Side-chain substitutions in a nanobody against S-adenosylmethionine decarboxylase

The surface covered by this nanobody combined helices, neighboring loops and a short stretch of strand on the S-adenosylmethionine decarboxylase proenzyme from the Parcubacteria group. All structures and all effects of sequence changes were computed rather than measured.

Target sequence: MHSKRFHNIFDFENRSASIGDREAMRNLVQKIADAVDMKILEGPIIAEGVQSNPGLSALAIIDFSHISIHTFTKYNEALVDVFSCKQYDRGRVLNVVKEALSTPETKIRQQEVWWG

Starting nanobody: EVQLVESGGGLVQPGGSLRLSCTTSTSFFINYIMGWYRQAPGKQRELVASIASRGFTNYADSMKGRFTISRDNARNTVFLEMNNLTTEDTAVYYCNALDISLDNQIKSYWGQGTQVTVSS

A model of the two together, with the target as the first chain:
Amino acid sequence: MHSKRFHNIFDFENRSASIGDREAMRNLVQKIADAVDMKILEGPIIAEGVQSNPGLSALAIIDFSHISIHTFTKYNEALVDVFSCKQYDRGRVLNVVKEALSTPETKIRQQEVWWG
Amino acid sequence: EVQLVESGGGLVQPGGSLRLSCTTSTSFFINYIMGWYRQAPGKQRELVASIASRGFTNYADSMKGRFTISRDNARNTVFLEMNNLTTEDTAVYYCNALDISLDNQIKSYWGQGTQVTVSS
């Protein structure tokens, strides 16, 4: 029997600027962790992008799983990735990230990967 | 369709204050990100502030400290408290509701607007 893999990726075009600083990014990572009922074990590690690809990125380890968020200032986009070996409610995660990132012009794409 | 009714606009002197209100017709107000936008003559509509039910707020940088957005979920109402107004705040202010209850869809509803005029 294998560990199961639950993986959802959320793409936001024309995102909100609401996560424009490190504290806002930490808060969003924490709210995602709460939505999946998991503790942050390490991080988030937060880094600014290089000059040719500006933005803010976060990466956190949760319960042998991870959360990553990448914002792209040049294209006004955000990518959210939640991978876990434990099942979580994709809808709860989606609701958190929509509240944080949505504007009247936002377009959302999702991809779910399941294997095991 | 969601109907949005703004009120509270008017004429005010520089340094004054106004409180805008927006009431919605929906039974599912908690599923909406509520917001205030403004448009001055000859300019593009711009965000003033928005508020989601989970506590996420978003303010335009120029509004921080002077304007406060809040919501009353029991009355389906969003408020904008505007303090220390200047003539540059003169605009039509629009209430906006973002329906985020649908999976990949965001539907936006706009009010008719309320005029705010800051003048001596």

Numbering is sequential along each chain, with no antibody scheme applied. Each variant introduced substitutions into the running best, initially the starting nanobody, within its complementarity-determining regions (CDRs).

The first variant combined p.Ile100Asp and p.Asn104Thr in CDR3. Ile100 had packed against target Lys98 and Glu99, while Asn104 hydrogen-bonded to target Gln110. The pair was predicted to be strongly destabilizing for binding, and no reliable pose emerged. Aspartate may have been repelled by target Glu99, although its effect was not isolated.

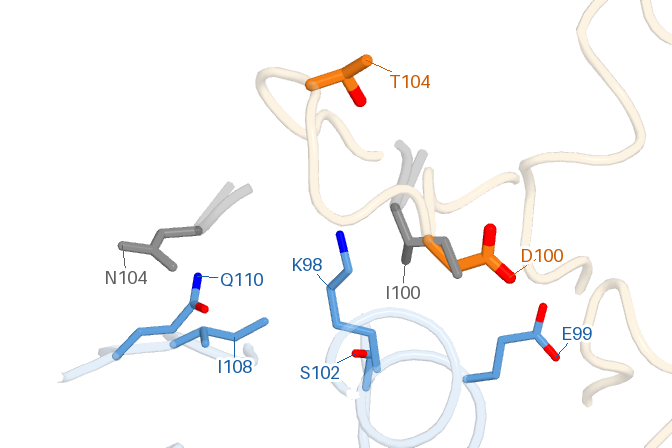
Substitutions p.Ile100Asp and p.Asn104Thr overlaid on the earlier pose, with old side chains gray, new ones orange and target residues, including Lys98, Glu99 and Gln110, blue. The close-ups each come from a single predicted structure, whose polar contacts are dashed; the discussion ignores those that don't recur across predictions.

In CDR3, p.Leu98Phe replaced a leucine resting on the target loop of Ser102, Thr103 and Pro104. It was highly detrimental to modelled binding. The nanobody could not be placed confidently, perhaps because a rigid ring needed more room than the loop allowed.

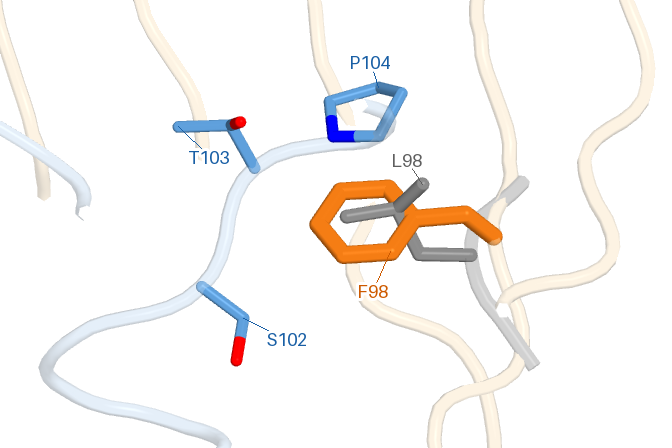
Substitution p.Leu98Phe beside target Ser102, Thr103 and Pro104.

Next came p.Ile33Lys in CDR1 with p.Ser53Leu in CDR2. Ile33 had leaned on target Glu99, which Ser53 only grazed. Predicted binding decreased. Lys33 hydrogen-bonded to the target backbone at Glu99 and Ser102, but binder Arg54 lost its salt bridge, and binder Phe56 lost packing against target Leu28 and Ala100. The new bonds apparently did not repay those losses.

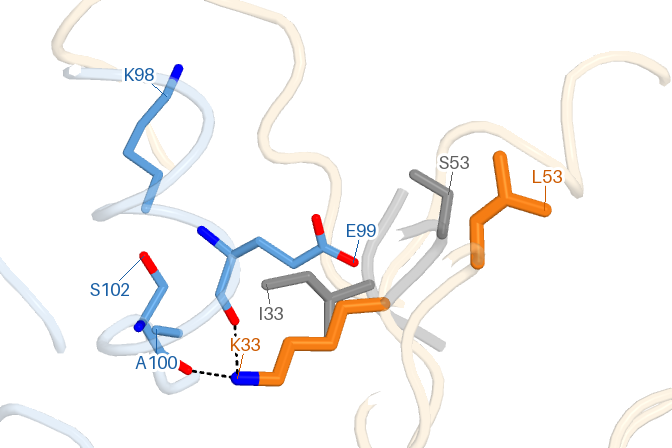
Substitutions p.Ile33Lys and p.Ser53Leu near target Glu99 and Ser102.

Another variant joined p.Asp103His and p.Ile106Gln in CDR3. Asp103 had made a backbone hydrogen bond with target Lys98, and Ile106 lay against target Ser102, Thr106 and Ile108. It was predicted to bind far worse than the running best and gave no dependable pose. A polar amide may have suited the packing site poorly, though the histidine could also have contributed.

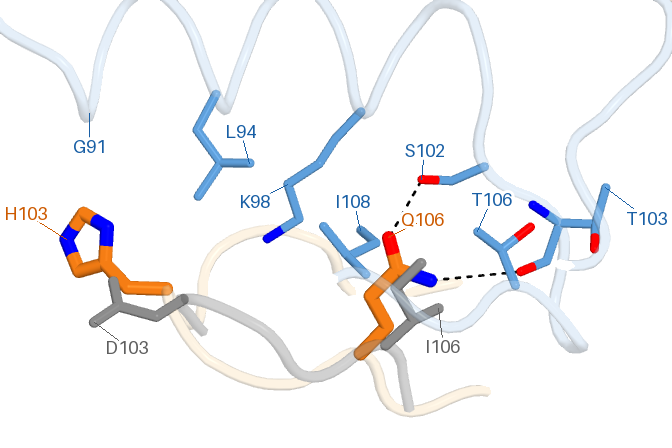
Substitutions p.Asp103His and p.Ile106Gln near target Lys98, Thr106 and Ile108.

The CDR3 pair p.Asn96Gln and p.Ile100Val lengthened a residue that brushed target Pro104 and shortened one lying on target Lys98 and Glu99. The computed effect on binding was severely destabilizing. With no trustworthy pose, the cause remained unclear, since both substitutions were chemically conservative.

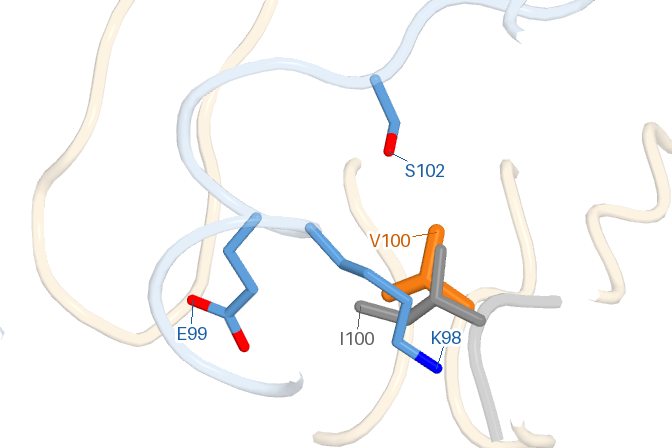
Substitution p.Ile100Val beside target Lys98, Glu99 and Ser102.

In CDR2, p.Arg54Ser removed an arginine that formed a salt bridge with target Glu99 and backbone hydrogen bonds with target Lys31 and Glu99. This was beneficial for predicted binding, and the variant became the running best. Ser54 hydrogen-bonded to target Glu99, while binder Phe56 stopped packing against that glutamate. A small hydroxyl plausibly served Glu99 without confining a long, positive side chain near target Lys31.

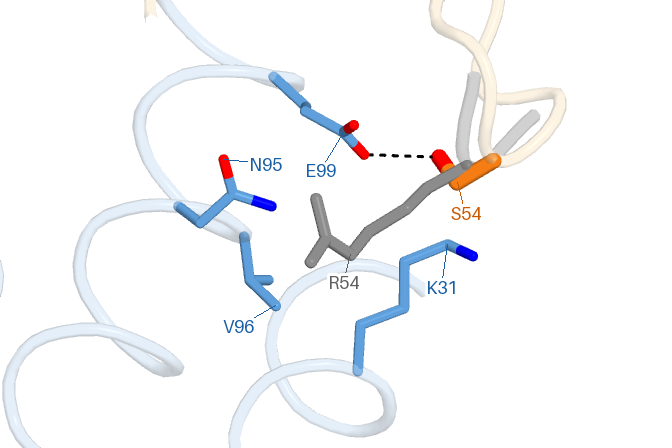
Substitution p.Arg54Ser beside target Lys31 and Glu99.

On that background, p.Asn58Lys in CDR2 accompanied p.Leu98Phe. Asn58 had hydrogen-bonded to target Ser16, and Leu98 covered the target's Pro104 loop. The combination was very detrimental to modelled binding and left the pose uncertain. Phenylalanine alone had done likewise, so little could be learned about the lysine.

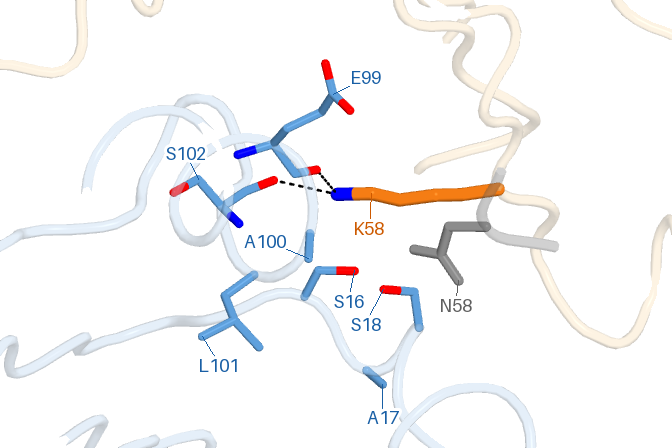
Substitution p.Asn58Lys beside target Ser16, Ala17 and Ser18.

Substitution p.Asp103Glu extended a CDR3 aspartate that by now formed a salt bridge with target Arg90 and touched target Leu94. Predicted binding showed essentially no change, and the running best stood. Glu103 kept the bridge and hydrogen-bonded to target Gln110, but the Leu94 packing and binder Ser53's bond to target Glu99 disappeared, suggesting an even trade.

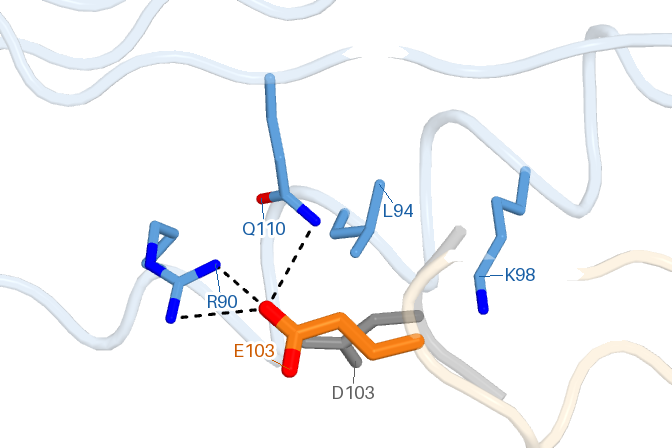
Substitution p.Asp103Glu among target Arg90, Leu94 and Gln110.

The pair p.Leu98Tyr and p.Asn104Ser altered the CDR3 leucine on the target's Pro104 loop and the asparagine bonded to target Gln110. This variant was expected to bind much worse than the running best. No convincing pose was found, consistent with a ring fitting poorly at binder position 98, although the serine was not tested separately.

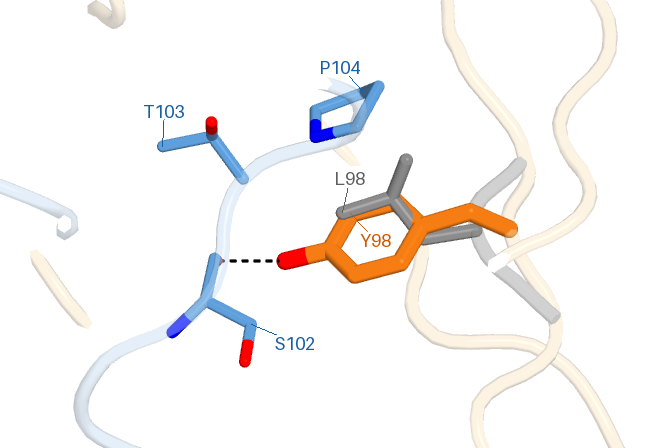
Substitution p.Leu98Tyr beside target Ser102, Thr103 and Pro104.

At the base of CDR3, p.Asn96Arg replaced an asparagine that scarcely reached target Pro104. It was predicted to destabilize binding greatly, and the pose was unresolved. So slight a contact did not explain the loss; the asparagine may instead have supported the shape of CDR3.

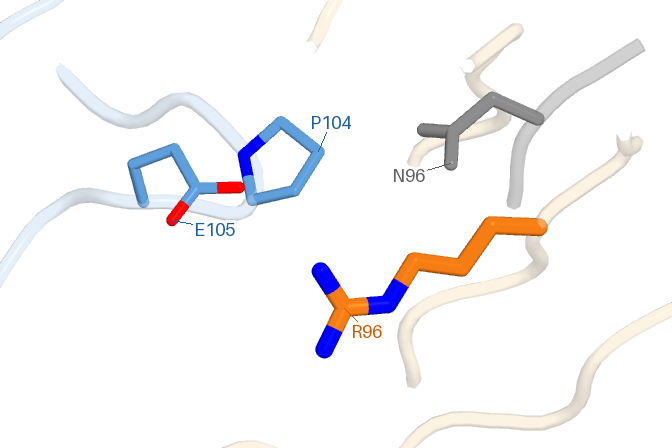
Substitution p.Asn96Arg near target Pro104 and Glu105.

In CDR2, p.Ala52Lys put a positive charge where alanine had sat against target Glu99. It was highly detrimental to computed binding. Lys52 still touched the glutamate, but binder Ser53 and Ser54 lost their hydrogen bonds to it, and binder Phe56 no longer packed against target Lys31. Crowding probably outweighed any charge attraction.

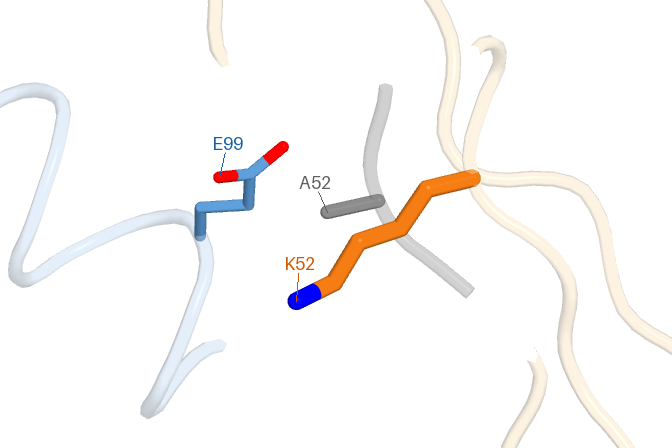
Substitution p.Ala52Lys beside target Glu99.

Substitutions p.Ser54Ala and p.Asn96Pro changed the CDR2 serine bonded to target Glu99 and the CDR3 asparagine skimming target Pro104. Predicted binding decreased sharply. Ala54 made a backbone hydrogen bond with target Glu99, Pro96 had no lasting contact, and binder Asp103 lost its bridge to target Arg90. Proline may have distorted CDR3, but the missing hydroxyl could also have mattered.

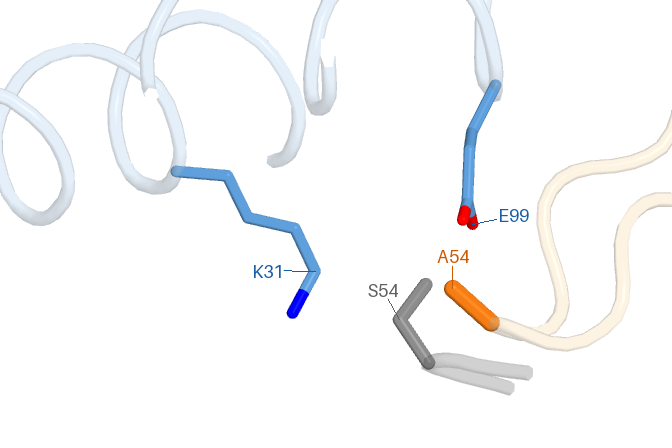
Substitution p.Ser54Ala beside target Lys31 and Glu99.

In CDR3, p.Leu98Met and p.Ile100His replaced the leucine on the target's Pro104 loop and the isoleucine on target Lys98 and Glu99. The variant was modelled to bind worse than the running best. Both new residues kept those contacts, and His100 added a hydrogen bond to target Asn95, so the contacts did not account for the decline.

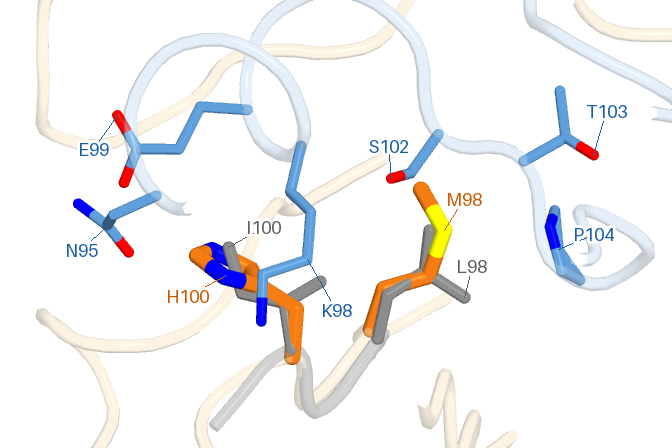
Substitutions p.Leu98Met and p.Ile100His near target Asn95, Lys98, Glu99 and Pro104.

Substitution p.Ile33Thr made the CDR1 residue resting on target Glu99 smaller and more polar. The prediction was destabilizing for binding. Thr33 held no consistent contact, binder Ser53 lost its bond to target Glu99, and binder Asn58 switched its bond from target Ser16 to Ser18. Isoleucine's nonpolar bulk likely helped seat this region.

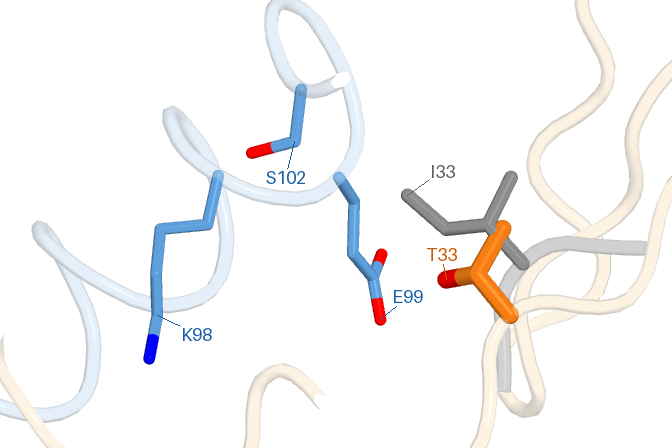
Substitution p.Ile33Thr near target Lys98, Glu99 and Ser102.

In CDR3, p.Ile106Ala trimmed the side chain lying against target Ser102, Thr106 and Ile108. This was severely detrimental to predicted binding. Ala106 made no persistent contact, presumably because a methyl group could not span the gap.

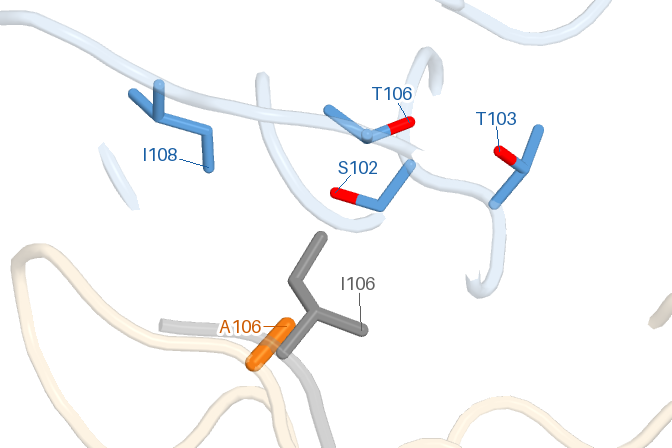
Substitution p.Ile106Ala near target Ser102, Thr106 and Ile108.

At the same position, p.Ile106Leu offered those target residues a differently branched side chain of equal size. Predicted binding increased, and the substitution joined p.Arg54Ser in the running best. Leu106 touched the same partners, so the contacts alone did not explain the gain; its shape may simply have fitted more comfortably.

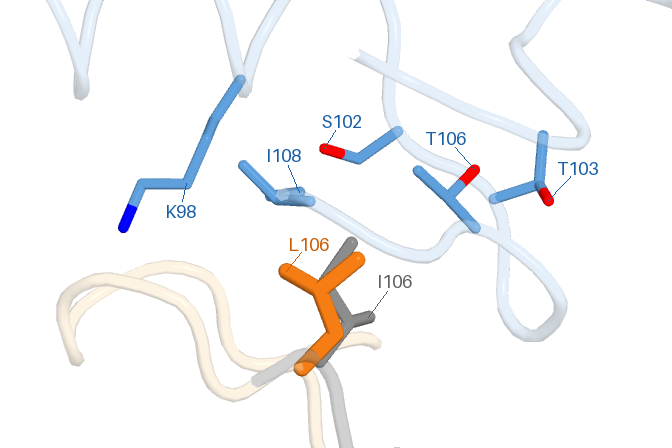
Substitution p.Ile106Leu near target Ser102, Thr106 and Ile108.

Substitutions p.Ser53Tyr in CDR2 and p.Asn104Thr in CDR3 replaced residues hydrogen-bonded to target Glu99 and Gln110, respectively. The variant was predicted to bind better than the running best, and both were kept. Tyr53 only grazed target Glu99, while Thr104 packed against target Ile108. That nonpolar contact may have outweighed the lost bonds, though neither substitution was isolated. Threonine's acceptance here also pointed to p.Ile100Asp as the likelier problem in the first variant.

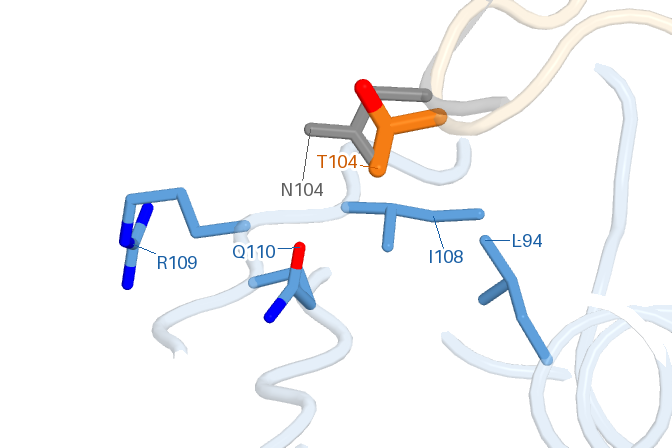
Substitution p.Asn104Thr near target Leu94, Ile108 and Gln110.

The overall best design carried p.Ser53Tyr, p.Arg54Ser, p.Asn104Thr and p.Ile106Leu. It was predicted to bind far better than the starting nanobody, with a confidently modelled interface.

Final nanobody: EVQLVESGGGLVQPGGSLRLSCTTSTSFFINYIMGWYRQAPGKQRELVASIAYSGFTNYADSMKGRFTISRDNARNTVFLEMNNLTTEDTAVYYCNALDISLDTQLKSYWGQGTQVTVSS

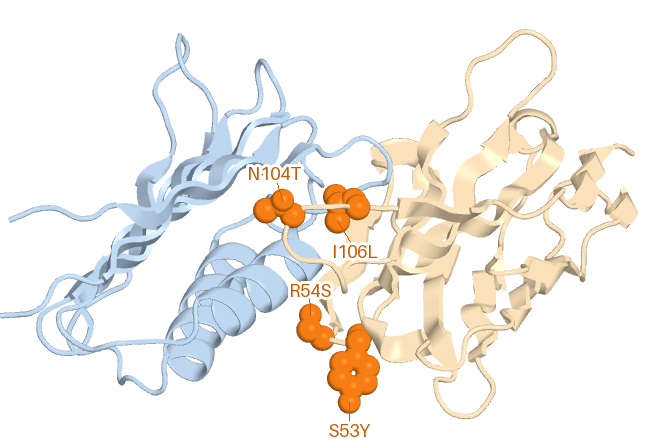
The whole final complex, with the target pale blue, the binder pale orange and the substituted side chains as orange spheres.

Around target Glu99, the predictions favored a binder with nonpolar Ile33 and Ile100, compact Ala52 and a small hydrogen-bonding serine at position 54. Along the target's Pro104 loop and adjoining strand, they favored aliphatic leucines at binder positions 98 and 106, plus Thr104 when paired with Tyr53. Either acidic residue at binder position 103 served target Arg90. Other binder contacts were never varied alone: Phe56 against target Ile19, Leu28, Lys31 and Ala100, Asn58 at target Ser16, and framework Tyr37 and Trp110 on target Pro104.

In the binder, the predictions disfavored aromatic rings at position 98, lysine at 52, smaller or more polar residues at 33 and 106, and every variant that replaced Asn96. Overall, they favored side chains of fitting size and shape over added charges or extra hydrogen bonds.